Scientist: The target is an antibiotic biosynthesis monooxygenase from an Acetobacteraceae bacterium. Where does our nanobody sit on it?

Colleague: Across a helical stretch, a loop and a strand near the C-terminus. All structures and binding effects here are computed predictions, with no experimental measurements behind them.

Scientist: I number each chain sequentially, without an antibody scheme.

Target: MAAKAKVTQTSAQRAHKAENKGKDAPKSLYAVITALPGHEAEVSKLLDGMAKNVRAEKGCVRYEIYTLASDPKVFHVEESYKNDKAFQAHVSQEYGKKFNEAIKPIVKDGAAEVVFLTNQK

Starting nanobody: QVQLQESGGGLVQAGGSLRLSCAASGGFSGGLNMGWFRQAPGKEREFVAASTSARGRTYYADSVRGRFTISRDNAKNTVYLEMNSLKPEDTAVYYCAAGWIPPYYLDVAPQYGFWGQGTQVTVSS

This is the structural model for those sequences.
């Protein structure tokens, strides 16, 4: 760790600082869940239940559910957690495991798709 | 917590073979796509291969296509990387990675949410 902390260490110090900031920075993402035809209402209900659990997590900053304006089968969930540790705690929850099992037979490819984002600020 | 543990690294002569394993454990269920990245000294981490949870599709970097094979054992929650015809330029730390990544981002390291600690592969000439 320390070898590059000195003067050209400016680059190493910046890289080390950026790495630490990344772990402490909010962990933001969006999830896309595409209901199979005829399963939109069930996916919506499962997401409502998931939202209640996730919003109660101490580390949850944002959990908002939308559908595409053009296609109500495509659910878009905007999520943020206080930091990476909070995100890792979130994905370890038993209710999340149960949610993933429940959507498997009723969504495209049996799972949500998740894309990580970098907070602009 | 979701944890990934790599094994199978080591020293091998050029032209040889090696098999890496990555076991996933923790409080997740299915749906995770899993892949391998590698990083040689002084280089950026690069994509090697990935296997999707749905349909078991496989994707390879051009530099390893035809030589490396990724596979899954869902019963053991484990993915494998069989590396044949190894070259000195394959020398790197190999990292297992997992996430619910859409297929078009499977080669994008920052999109993987879970990472192993890495295993060293050294190919001597």

What holds them together?

Colleague: Mostly the binder's CDR3. W100 lies against target V91 and V114, pairing backbones with V114. P102, Y105 and Q111 cover target V115, while G113 and F114 meet target Q88. CDR2 reaches the target's loop at D109.

Scientist: The first mutant is F28L+S29A, in CDR1. F28 grazes target K97, and S29 brushes target N100 and E101. How does it fare?

Colleague: It scores far below the starting design, with no reliable placement on the target. Such light contacts don't explain the drop, and neither mutation can be blamed alone.

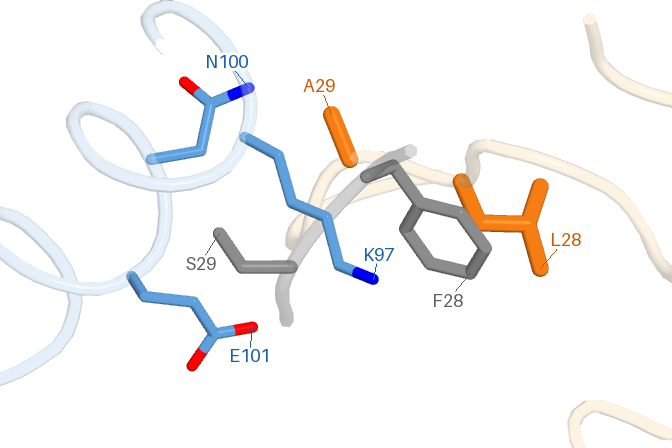
F28L+S29A near target K97, N100 and E101, with old side chains gray, new ones orange and target residues blue. In every panel, a dashed line is a polar contact in that particular model; only those that persist from model to model count as bonds in the text.

Scientist: What about G27P+G30L? These CDR1 glycines lightly touch target K97 and K104, respectively.

Colleague: The pair is predicted to diminish binding sharply, and the complex becomes uncertain. Proline restricts the backbone and leucine adds bulk, so either might disturb the loop's shape.

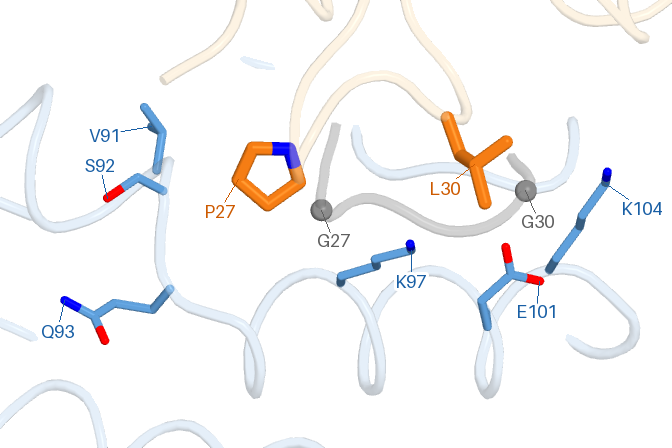
G27P+G30L with nearby target residues, including K97, E101 and K104.

Scientist: F28Y+A54I changes the residue grazing target K97 and a CDR2 alanine resting against target D109. What happens?

Colleague: Affinity is expected to be greatly reduced, and no convincing arrangement emerges. A branched isoleucine could crowd the aspartate, but its effect can't be separated from the tyrosine's.

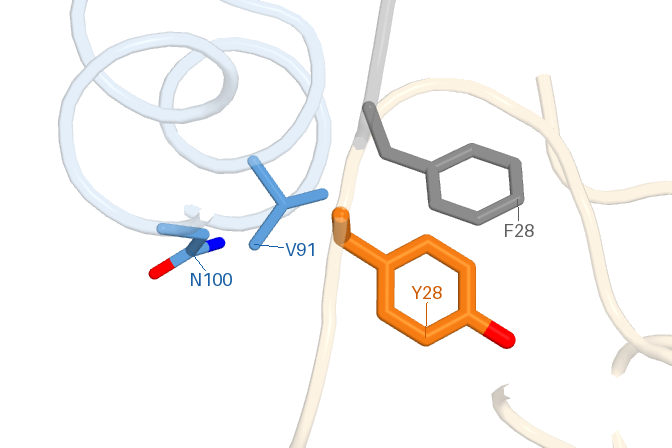
F28Y with target V91 and N100.

Scientist: And F28S+S53K? F28 again has its light contact with target K97, while S53 in CDR2 has no consistent partner.

Colleague: This mutant falls far below the starting design and lacks a dependable binding position. It removes an aromatic ring and adds a charge, but the contacts don't reveal which matters.

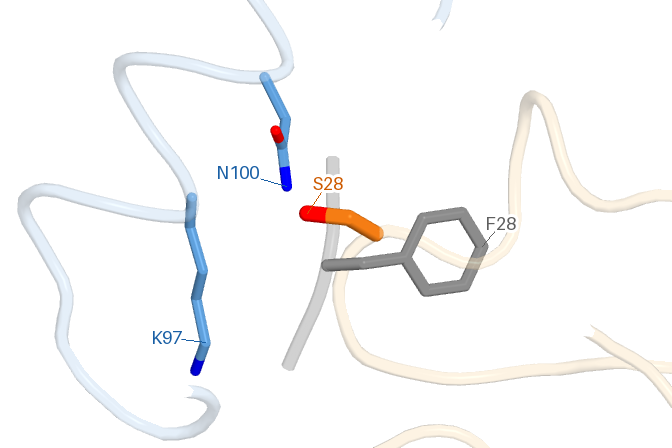
F28S with target K97 and N100.

Scientist: Q111L is in CDR3. The glutamine lies against target V115 and F116 and hydrogen-bonds to the F116 backbone. What does leucine do?

Colleague: It is predicted to diminish binding severely, leaving no trustworthy complex. Leucine might suit those hydrophobic neighbors, but its side chain cannot hydrogen-bond. The exposed backbone of the target's strand probably needs a polar partner.

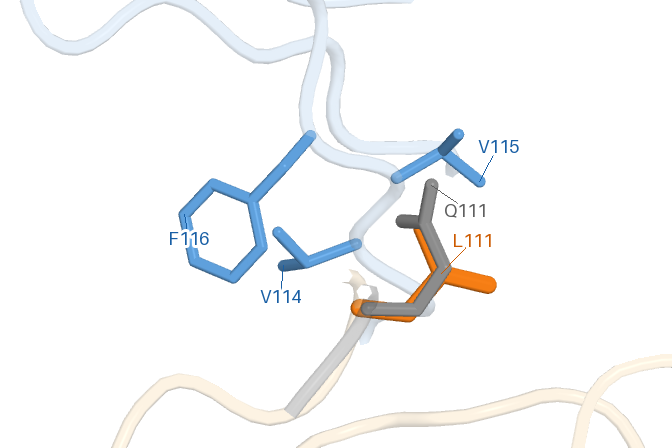
Q111L laid onto the earlier design's pose, with target V114, V115 and F116.

Scientist: Next is R55K+G113A. R55 in CDR2 forms a salt bridge with target D109, and the backbone of G113 in CDR3 hydrogen-bonds to target Q88.

Colleague: That scores above the starting design and becomes the working design. The nanobody repositions, and K55 only brushes D109. A113 keeps the Q88 bond and now nestles against target F87 and F116. A methyl group filling space beside those rings is a plausible gain, though the mutations come together and neither can take the credit.

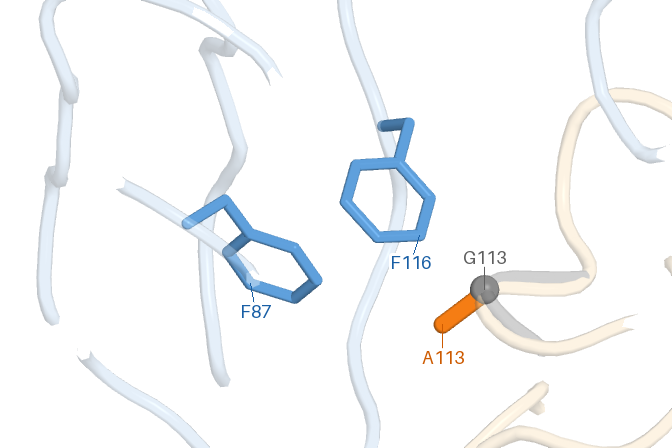
G113A beside target F87 and F116, with the old binder laid onto the new pose.

Scientist: On that background, what about Y104R? This CDR3 tyrosine makes only glancing contact with target Y30.

Colleague: Arginine is expected to enhance affinity, so it joins the working design. The binder adjusts its position, and R104 lightly touches target Y30 and V115. Its long side chain and hydrogen-bond donors may suit the tyrosine's hydroxyl, but contacts this faint don't establish the cause.

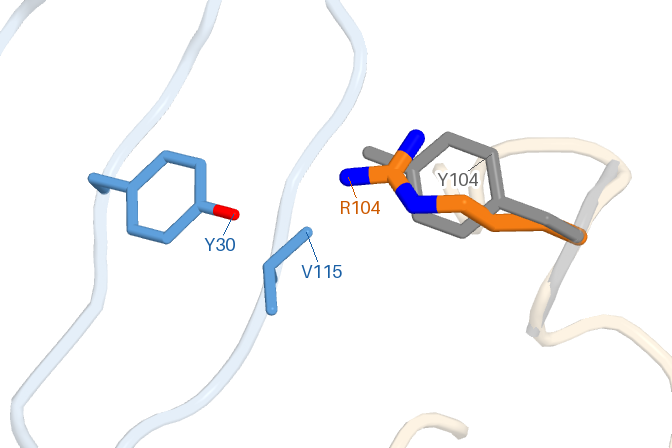
Y104R with target Y30 and V115.

Scientist: Back in CDR1, G30 now has no regular contact with the target. How does G30S compare?

Colleague: It scores about level with the working design, which stays as it is. Serine grazes target K104, while the binder moves and its F28 loses a backbone hydrogen bond to target V91. That bond may contribute little.

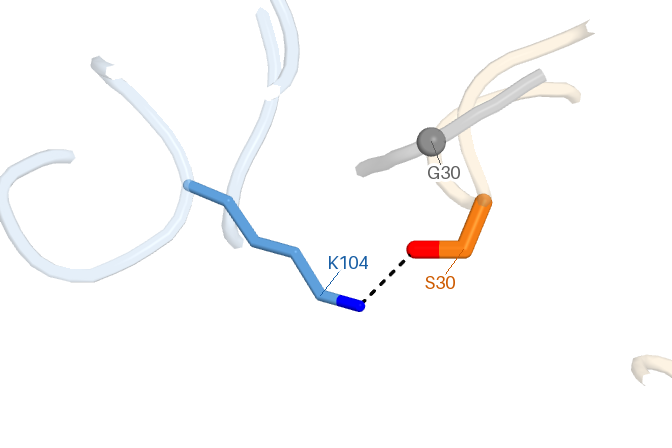
G30S with target K104.

Scientist: G26R+G27R adds positive charge to CDR1. G26 skims target K97, and G27 skims target V91, S92 and K97. What is the result?

Colleague: The pair is predicted to diminish binding and isn't kept. In the altered arrangement, R26 forms a salt bridge with target E94 but sits close to the like charge of K97, and R27 finds no lasting partner. Binder F28 also loses its backbone bond to target V91 and its contact with G96. Repulsion or lost loop flexibility may outweigh the salt bridge.

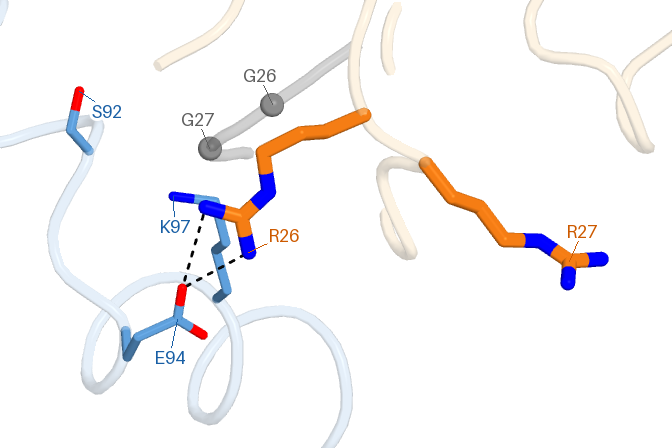
G26R+G27R near target S92, E94 and K97, with the old binder laid onto the new pose.

Scientist: In the working design, F28 rests against target H90, V91 and G96, besides that backbone bond to V91. What does F28I do?

Colleague: Expected affinity is essentially unchanged, so phenylalanine stays. The binder resettles, and I28 makes no persistent target contact. The ring's interactions therefore seem dispensable, however substantial they look.

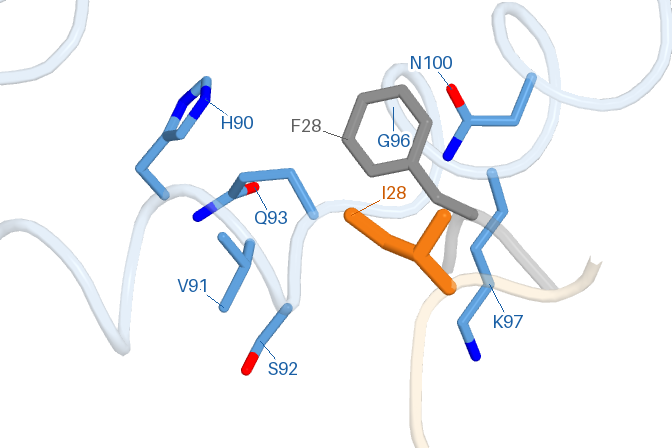
F28I with surrounding target residues, including H90, V91 and G96.

Scientist: And F28L by itself, replacing the same ring against target H90, V91 and G96?

Colleague: It scores on a par with the working design and isn't adopted. Leucine just brushes V91 as the binder moves. The large drop with F28L+S29A might therefore reflect S29A, the combination or the different background.

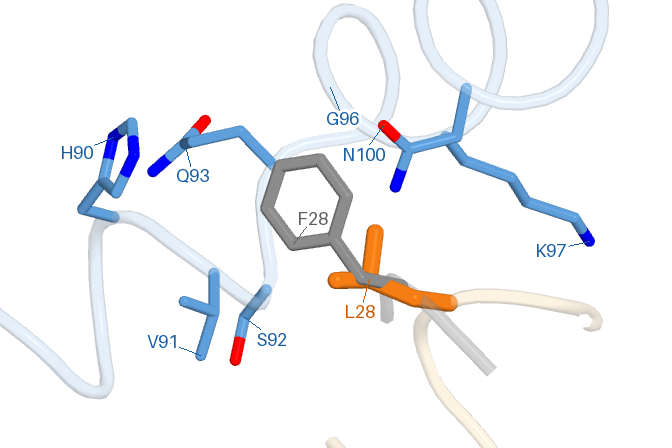
F28L with surrounding target residues, including H90, V91 and G96.

Scientist: Y105F removes a hydroxyl from a CDR3 residue lying against target V115. Does that matter?

Colleague: Predicted binding hardly changes, and tyrosine is retained. F105 still covers V115, suggesting that the ring supplies the useful contact. Elsewhere the fit changes: binder S29 gains a hydrogen bond to target N100, while F28 loses its hold on target V91 and G96.

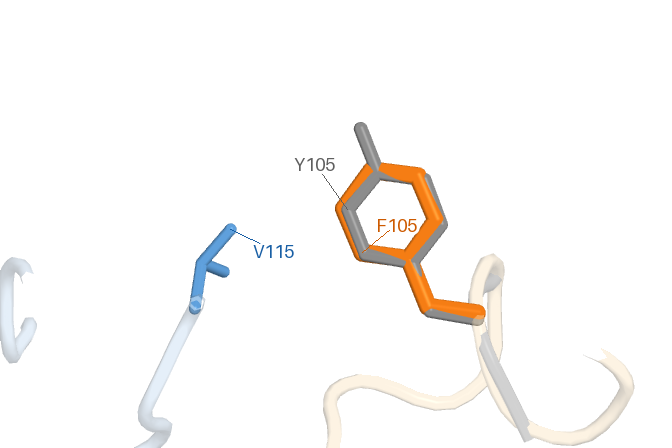
Y105F with target V115.

Scientist: P102 in CDR3 sits against target E113 and V115. What comes of P102S?

Colleague: It is expected to reduce affinity greatly, so proline stays. Serine keeps the E113 contact but loses V115. As the binder shifts, its P103 meets target E113, and F28 gains target K97 while losing the backbone bond to V91. Proline probably both covers the valine and stiffens CDR3, and a small polar serine does neither well.

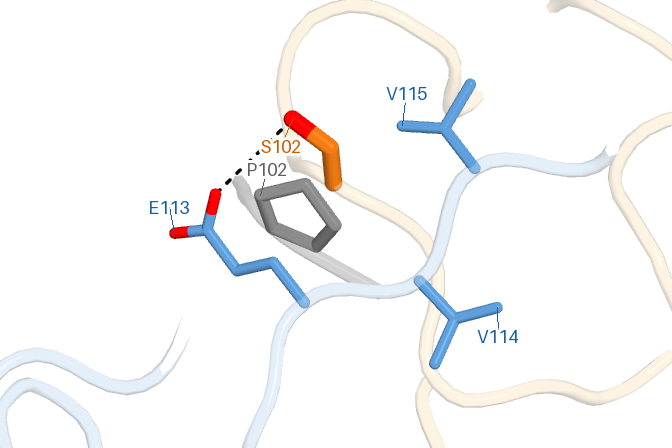
P102S with target E113, V114 and V115.

Scientist: What about F28N+G30A? It replaces the ring against target H90, V91 and G96, along with the glycine that has no steady partner.

Colleague: The mutant roughly matches the working design's score and isn't carried forward. With the binder repositioned, N28 lies against target K97 and N100 and hydrogen-bonds to the latter, while A30 grazes N100. CDR1 can apparently trade one set of contacts for another at little cost.

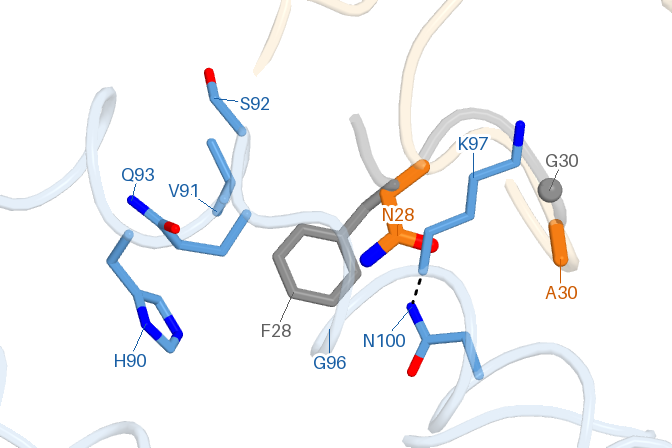
F28N+G30A with target residues including V91, K97 and N100.

Scientist: F28M puts a flexible hydrophobic chain where the ring meets target H90, V91 and G96. How does it do?

Colleague: Affinity is expected to stay about the same, so the working design stands. After some movement, methionine rests against V91 and G96, without the backbone bond. Keeping part of that packing seems no more useful than losing it.

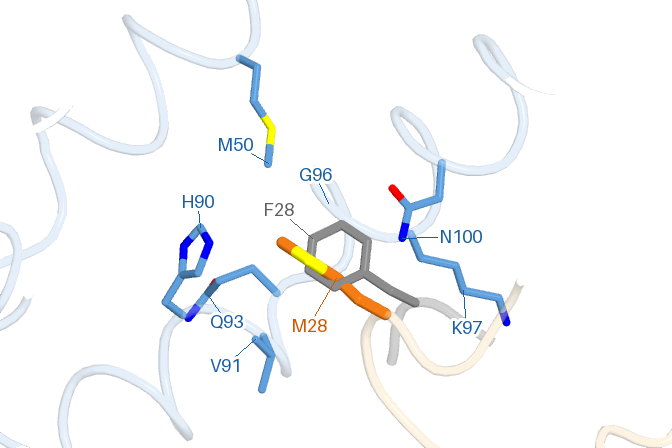
F28M with target residues including H90, V91 and G96.

Scientist: Y112 in CDR3 has only a light contact with target F116. What does Y112R do?

Colleague: It scores far below the working design, and no credible placement remains, so it is dropped. The light contact doesn't explain this. The tyrosine may support the loop between binder Q111 and A113, or a charge may be poorly tolerated beside the target's hydrophobic residues.

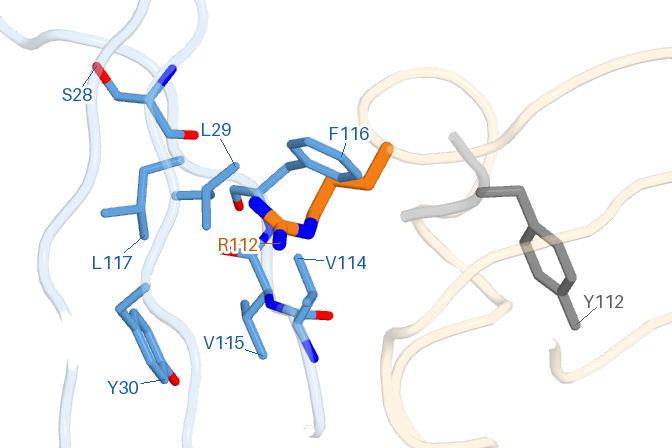
Y112R laid onto the earlier design's pose, with target residues including Y30, V115 and F116.

Scientist: I101, also in CDR3, just grazes target V114. What about I101T?

Colleague: Threonine is predicted to boost binding and enters the working design. The binder shifts, but T101 still only grazes V114, so the contacts offer no clear reason. Threonine keeps isoleucine's branching near the backbone while being smaller and more polar, which might help the loop settle.

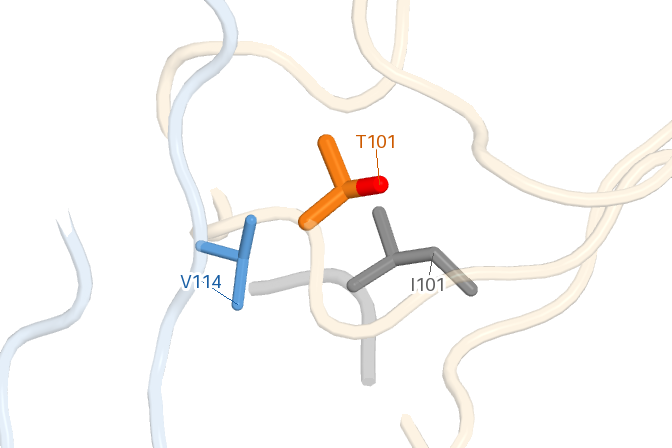
I101T with target V114.

Scientist: Which design is best overall?

Colleague: The one carrying R55K+I101T+Y104R+G113A. It scores far above the start, and its interface is confidently predicted.

Its sequence is: QVQLQESGGGLVQAGGSLRLSCAASGGFSGGLNMGWFRQAPGKEREFVAASTSAKGRTYYADSVRGRFTISRDNAKNTVYLEMNSLKPEDTAVYYCAAGWTPPRYLDVAPQYAFWGQGTQVTVSS

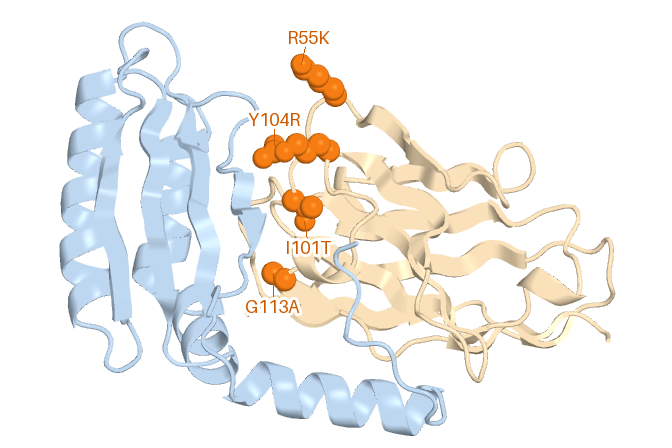
The whole final complex, with the target pale blue, the binder pale orange and side chains that differ from the start as orange spheres.

Scientist: So what does this target want from a binder?

Colleague: The predictions favor a CDR3 that covers the hydrophobic surface of the strand and adjacent helix while satisfying the strand's backbone. Binder W100 lies against target V91, E113 and V114 and pairs backbones with V114, and binder F114 also covers V91. Neither is varied here, so their importance is inferred from contacts alone.

Around target V115, the favored binder residues are a rigid proline at 102, an aromatic ring at 105 and a glutamine at 111 that bonds to the target's F116 backbone. A small alanine at 113 fits against target F87 and F116. Threonine is preferred to isoleucine at 101, and arginine to tyrosine at 104, where it hydrogen-bonds to target Y30 in the final model. In CDR2, A54 stays against target D109, though a salt bridge there appears optional.

The predictions argue against leucine at binder position 111, serine at 102, arginine at 112 and paired arginines at 26 and 27 near target K97. Once CDR3 carries its alanine and arginine, binder position 28 accepts varied side chains and position 30 accepts small ones, but none offers a predicted gain.